# Minibinder design against a Burkholderia NUDIX hydrolase

The target is a NUDIX hydrolase from Burkholderia.

Target sequence: MCPRLNSAGITERATTICRSQESVLLVARTASRWTLPGGIIKSDESPAEAASRELEEETGLIGLKLTYAFQFIGPSKLHYIFVTDVPTQSDLRPGKEISLCQWFRYVDVQSLPTGTPTPKIVDRLYNHSCANATDSLAIGV

Starting binder sequence: MAEYYFKKFLRYFKLAKIYARVIKDYRRDGLSKGNKSYREQVKFYKSAMKKAIYYYKIYKKLLQ

Predicted starting complex, target first:
Amino acid sequence: MCPRLNSAGITERATTICRSQESVLLVARTASRWTLPGGIIKSDESPAEAASRELEEETGLIGLKLTYAFQFIGPSKLHYIFVTDVPTQSDLRPGKEISLCQWFRYVDVQSLPTGTPTPKIVDRLYNHSCANATDSLAIGV
Amino acid sequence: MAEYYFKKFLRYFKLAKIYARVIKDYRRDGLSKGNKSYREQVKFYKSAMKKAIYYYKIYKKLLQ
Repeated sequence: MCPRLNSAGITERATTICRSQESVLLVARTASRWTLPGGIIKSDESPAEAASRELEEETGLIGLKLTYAFQFIGPSKLHYIFVTDVPTQSDLRPGKEISLCQWFRYVDVQSLPTGTPTPKIVDRLYNHSCANATDSLAIGV
Repeated sequence: MAEYYFKKFLRYFKLAKIYARVIKDYRRDGLSKGNKSYREQVKFYKSAMKKAIYYYKIYKKLLQ
């Protein structure tokens, strides 16, 4: 695997927030640690291609429209965050190194045993979007 | 400090409630111990409750 690096030598990752009503999809490699679906962007693929590939490999979800949402910058990793809405009848098939796929309410993510960026990424999508909208409305008056 | 252990108790108790809700959802959908994911959620629930009880006992002991 040849990971994609930017000019600063930071590893680039593509990560997808899958939504179904009030829930987000998390995956686990081990029984006690949840993360968002995603992985390292290969040198020969775009962030969108990596997001779709990792989503299929880890969860079995295919044919979904992934919309770029934002970047999340960590000390050694750059995350390209995508969002998709998943139909309620969609089958999940844990794959590759993933042992479980599980829907959790987005408000519960803060309380789950997660990898470092996961709760901040979910919080940014759901809470900062509302805060930004409020700030924009205040300015627009 | 007793505050540290009470906060740990609350964290694991809240986690256990999340897993209990997931288990309840499985049961509503007609799934039970024959389902691998159901069994995993039960294991997560039991582990979280064990930790919550552990920290609560320490907290109570420090108050005495």

All structures and binding effects described here are computed, not measured.

Step 1. I18D+E40Y is predicted to be severely damaging relative to the starting design, which remains the baseline. Binder I18, in helix 1, rests against target F104 and D108, while E40, in helix 2, meets target L100. The variant cannot be placed reliably on the target. Aspartate plausibly suits neither the aromatic F104 nor the acidic D108, but the effects of the two edits cannot be separated.

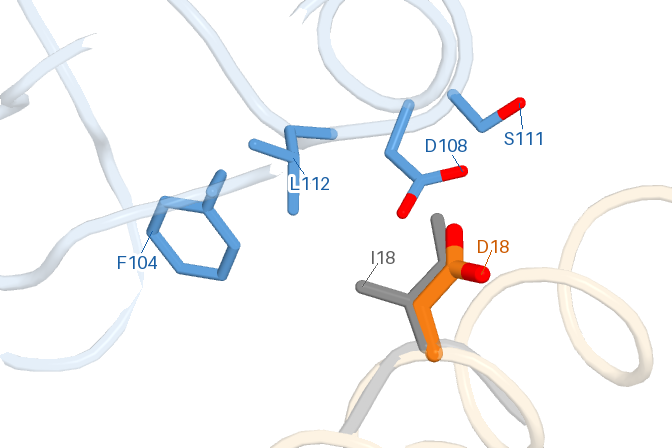
I18D beside target F104, D108, S111 and L112, with the old side chain gray, the new one orange and target residues blue. Only one of the repeated predictions is pictured each time, with dashes for its possible hydrogen bonds; the text goes by what most predictions agree on, which may be fewer bonds.

Step 2. R21E+S37D comes out far behind in the prediction. In the baseline, R21 of helix 1 forms a salt bridge with target D108, despite lying near the positive target R105, and S37 of helix 2 grazes target L100. No dependable binding mode emerges for the variant. Turning the salt bridge into a repulsion could be responsible, as could placing a charge beside leucine.

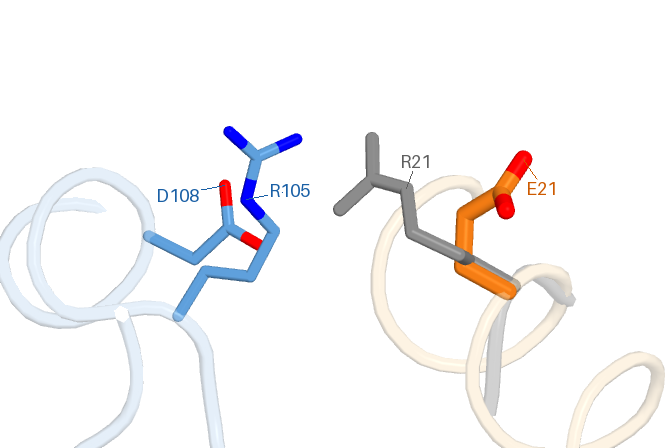
R21E with target R105 and D108.

Step 3. V22K+K36T is predicted to impair binding greatly. Binder V22, in helix 1, lies against target F104, whereas K36, in helix 2, only brushes target S99. The variant's placement is uncertain. Replacing a compact hydrophobic contact with a long, charged side chain seems the likelier cause, though neither edit is tested alone.

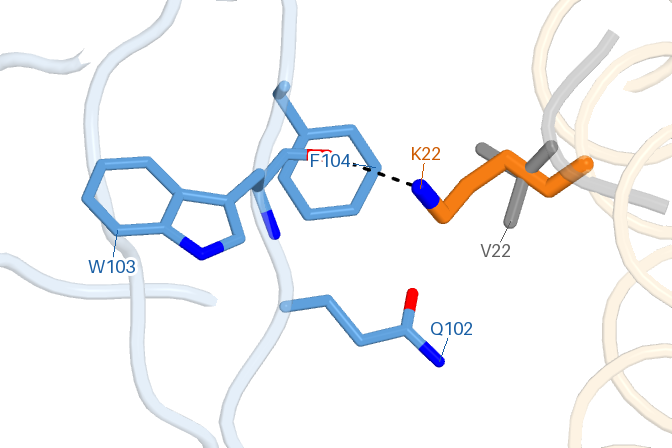
V22K with target Q102, W103 and F104.

Step 4. With S37M, the prediction falls far behind the baseline. The binder's serine makes only glancing contact with target L100, and methionine might seem a natural partner for that leucine, yet no convincing complex results. The contacts do not explain this loss.

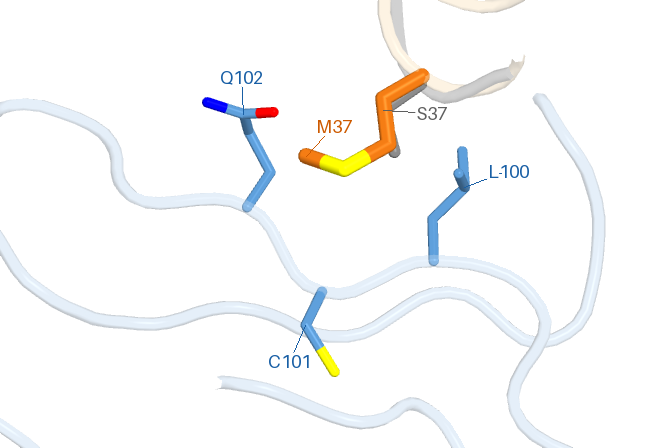
S37M with target L100, C101 and Q102.

Step 5. K14Q, in helix 1, is predicted to be highly damaging. Binder K14 sits against target S111, and with glutamine the binder has no well-defined position on the target. The lysine's reach or charge may matter, but its modest contact hardly accounts for so large an effect.

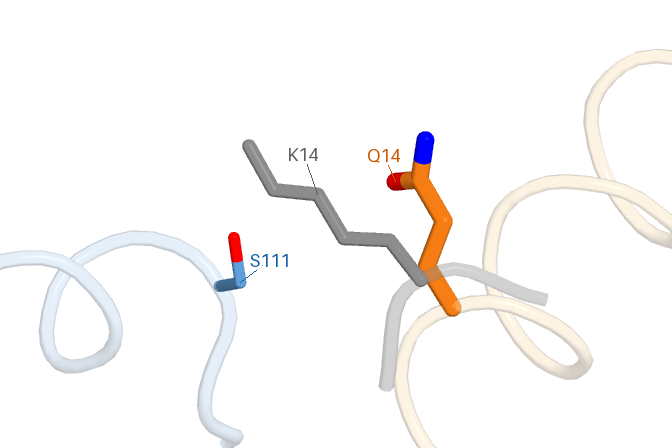
K14Q with target S111.

Step 6. I18P sharply impairs predicted binding. Binder I18 contacts target F104 and D108, while the proline variant yields no trustworthy arrangement. Proline lacks the backbone amide hydrogen that a helix relies on, so it probably distorts helix 1 as well as giving up the isoleucine's hydrophobic fit.

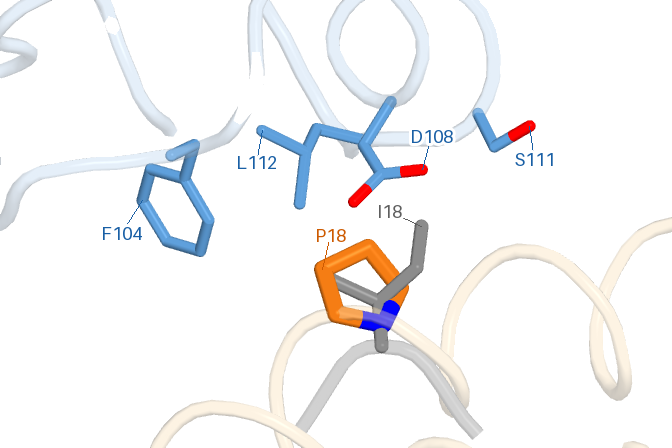
I18P with target F104, D108, S111 and L112.

Step 7. S37Q+Q41I is predicted to be advantageous, and both helix 2 edits enter the baseline. Binder Q37 now leans on target L100, which the serine scarcely reached. At position 41, glutamine only skimmed target W34 and Q102, whereas isoleucine settles against both and against L100. Fuller coverage of this largely nonpolar patch is a reasonable explanation, although neither edit can be credited individually. Since glutamine is about as long as methionine, size alone is unlikely to explain step 4.

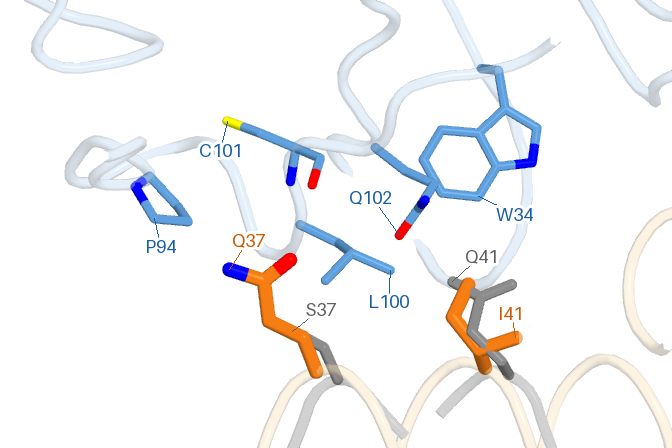
S37Q+Q41I with target W34, P94, L100, C101 and Q102.

Step 8. L31R comes out ahead in the prediction and is carried forward. This binder loop position has no lasting contact with the target as either leucine or arginine, so the contacts offer no explanation. An indirect effect on the loop between the helices is possible.

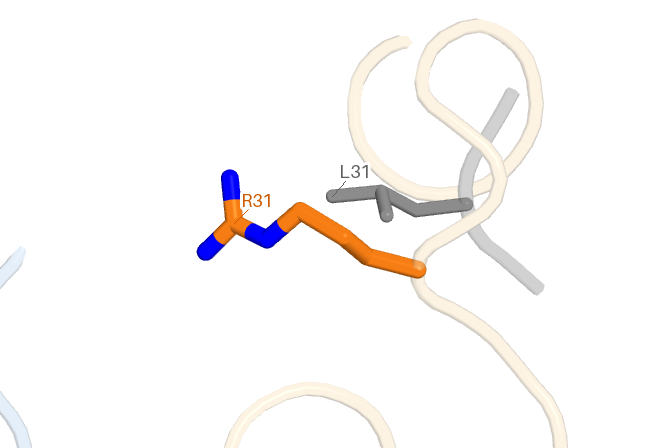
L31R, with no target residue near enough to be drawn.

Step 9. K17A is predicted to be tolerated, with essentially no change, and the baseline keeps K17. Neither side chain at this helix 1 position engages the target consistently, which is probably why removing the charge matters so little.

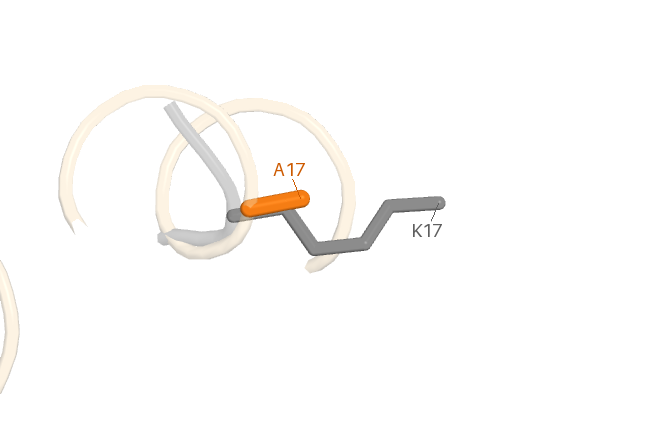
K17A, with no target residue close enough to show.

Step 10. L15Y is predicted to improve binding and joins the baseline. In helix 1, the tyrosine retains the leucine's contacts with target L112 and P113 and extends to S111. Elsewhere, binder I18 gains contact with target S111, binder Y19 reaches target L112, and binder E40 forms a hydrogen bond to target T30, although binder I41 loses target W34. The broad ring may cover this target loop better and subtly adjust how both helices sit.

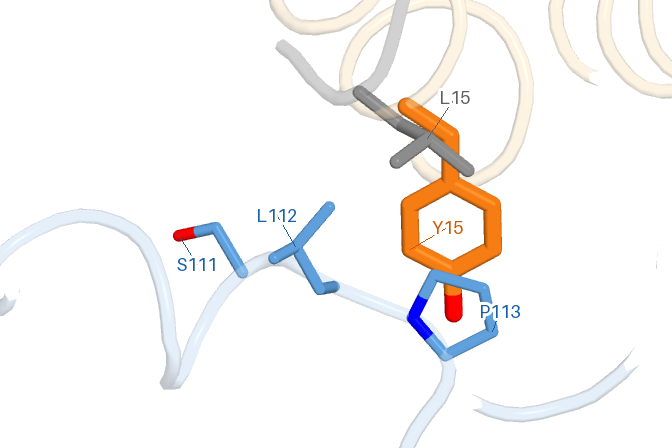
L15Y with target S111, L112 and P113.

Step 11. For E40S+F44E, the predicted damage is large. In helix 2 of the baseline, E40 hydrogen-bonds to target T30 and S99, and F44 nestles among target A28, T30, A31, W34 and L100. Each replacement touches only L100, and binder K43 also loses target T30. The pair appears to sacrifice polar anchoring while putting a charge into a mostly hydrophobic pocket.

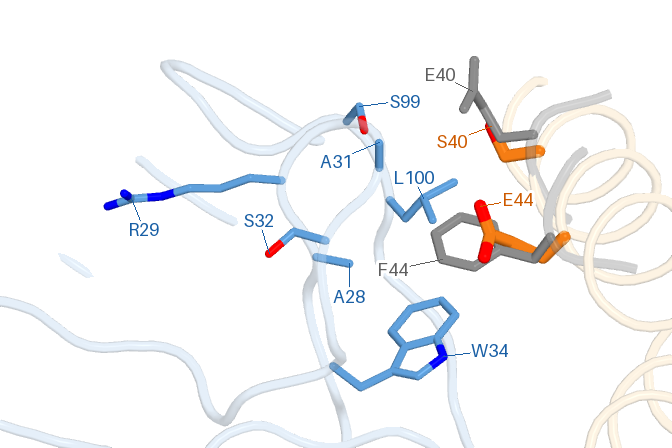
E40S+F44E with target A28, A31, W34, S99 and L100.

Step 12. E40S alone comes out behind in the prediction, though less severely than the preceding pair. Serine still touches target L100 but seems too short to keep the hydrogen bonds to target T30 and S99. Binder K43 and F44 also lose contact with T30. This suggests that the glutamate holds helix 2 against that target loop, and that F44E adds harm of its own in step 11.

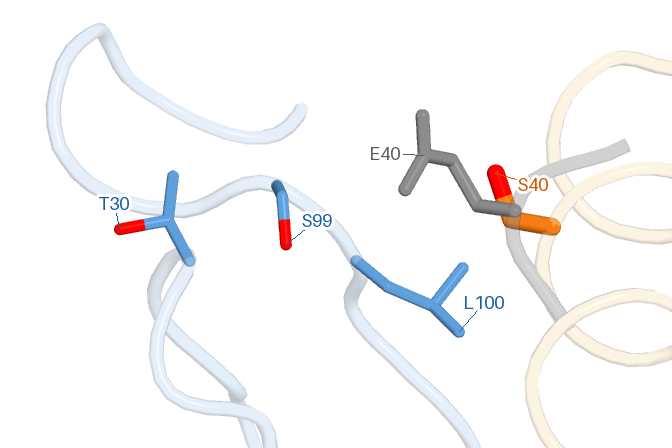
E40S with target T30, S99 and L100.

Step 13. I18V leaves predicted binding about level, so the baseline retains I18. Valine preserves the contacts with target F104, D108 and L112 but not S111, and binder E40 loses its hydrogen bond and contact with target S99. Those losses are apparently affordable. Together with steps 1 and 6, this suggests that position 18 accepts a smaller residue if it is hydrophobic and compatible with a helix.

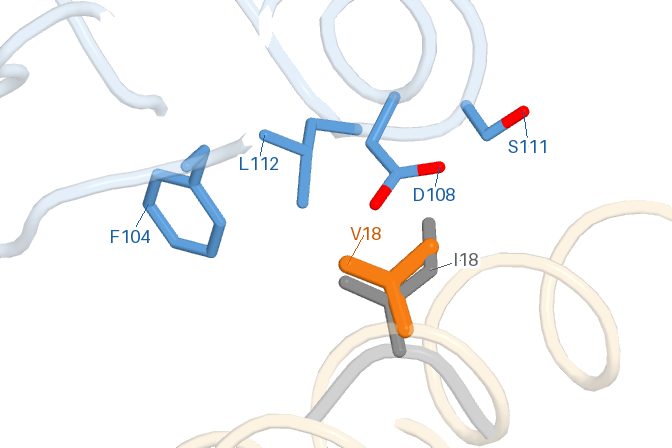
I18V with target F104, D108, S111 and L112.

Step 14. Y19E is predicted to impair binding and is dropped. Binder Y19, in helix 1, hydrogen-bonds to target W34 and lies against W34, F104 and L112. Glutamate instead makes a hydrogen bond to target Q102. Binder R11 gains hydrogen bonds to the backbone of target Q110 and L112, as does binder K14 to target S111. However, binder Y15 and I18 lose S111, and I18 also loses L112. The new polar links apparently cannot make up for the lost packing.

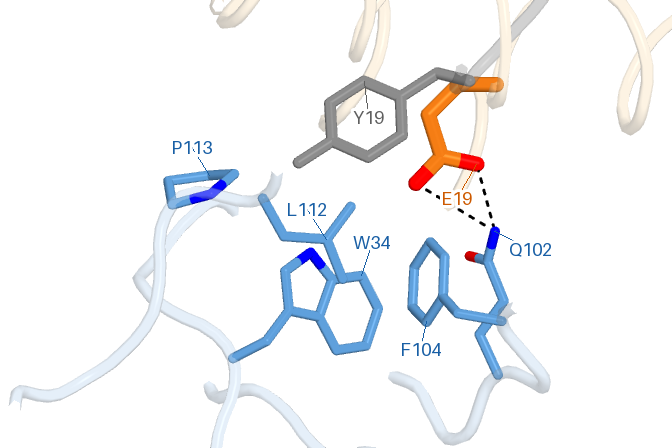
Y19E with target W34, Q102, F104, L112 and P113.

Step 15. K43G+F44G falls behind the baseline in the prediction. Binder K43 gives up target T30, and the pocket around target W34 loses the ring of binder F44, with neither glycine holding any contact. Binder E40 loses its hydrogen bond to T30, while binder I41 shifts from target L100 to W34. Lost packing and a more flexible helix 2 may both contribute, and each edit's share is unknown.

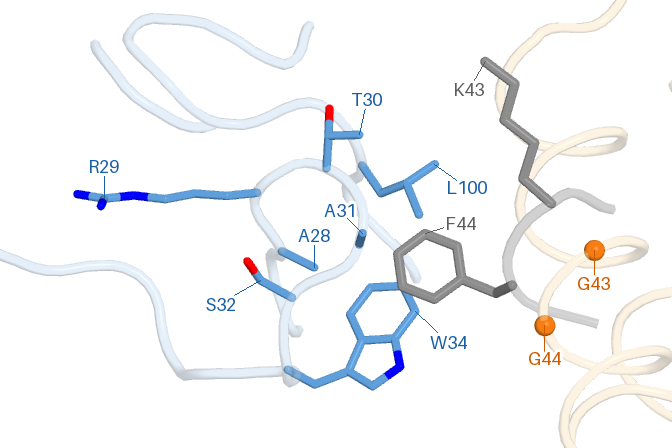
K43G+F44G with target A28, T30, A31, W34 and L100.

Step 16. Y19R is predicted to be very damaging. No reliable complex is modelled once the binder's tyrosine is gone from among target W34, F104 and L112. Arginine can donate hydrogen bonds, but probably cannot reproduce the ring's fit. With both charges now disfavored here, the site appears to prefer a neutral aromatic residue.

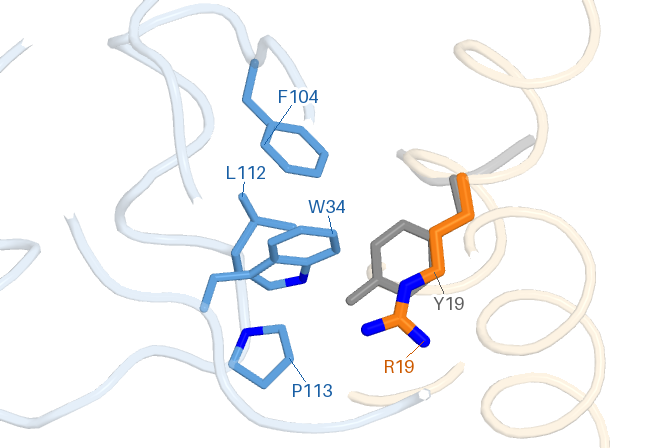
Y19R with target W34, F104, L112 and P113.

Step 17. I41Y comes out far behind in the prediction and is not kept. Binder I41 rests on target L100 in the baseline, and the variant finds no clear seat on the target. Tyrosine may be too bulky for a position that accommodates glutamine or isoleucine.

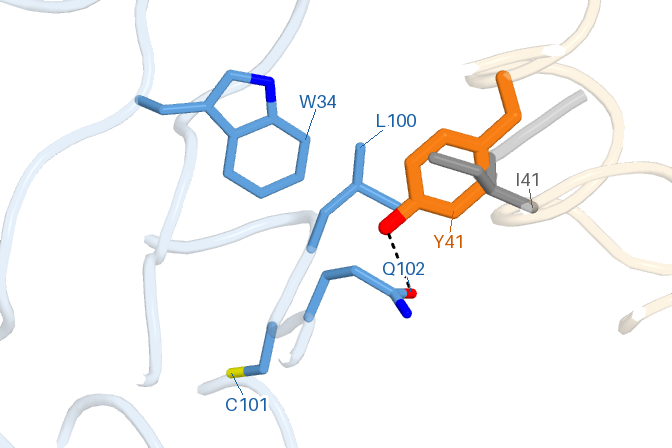
I41Y with target W34, L100, C101 and Q102.

The best design overall is the baseline established in step 10, carrying L15Y+L31R+S37Q+Q41I. It comes out far ahead of the starting design in the prediction, and its interface is modelled with confidence.

Final binder sequence: MAEYYFKKFLRYFKYAKIYARVIKDYRRDGRSKGNKQYREIVKFYKSAMKKAIYYYKIYKKLLQ

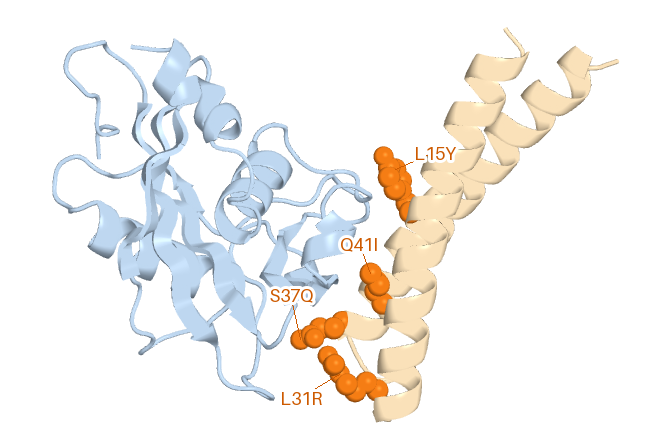
The final complex, with the target pale blue, the binder pale orange and side chains that differ from the start as orange spheres.

The predictions favor a binder that covers target W34, L100, F104 and L112 with hydrophobic side chains, supported by specific polar contacts. On helix 1, that means tyrosine at 15 against target S111 to P113, isoleucine or valine at 18, and tyrosine at 19 for both packing and a hydrogen bond to target W34. Binder K14 is worth keeping beside target S111. Binder R21 pairs with target D108 and V22 covers target F104, though both are tested only in paired edits. Binder Y26, never edited, hydrogen-bonds to target Q102.

On helix 2, the predictions favor Q37 and I41 together over target L100, glutamate at 40 reaching target T30 and S99, and phenylalanine at 44 in the pocket by target W34. Arginine at binder loop position 31 is also favored, without an evident contact. They disfavor charge at 19 and probably at 18, 22 and 44, along with methionine at 37, serine at 40, tyrosine at 41, and proline or glycine in place of helical contact residues.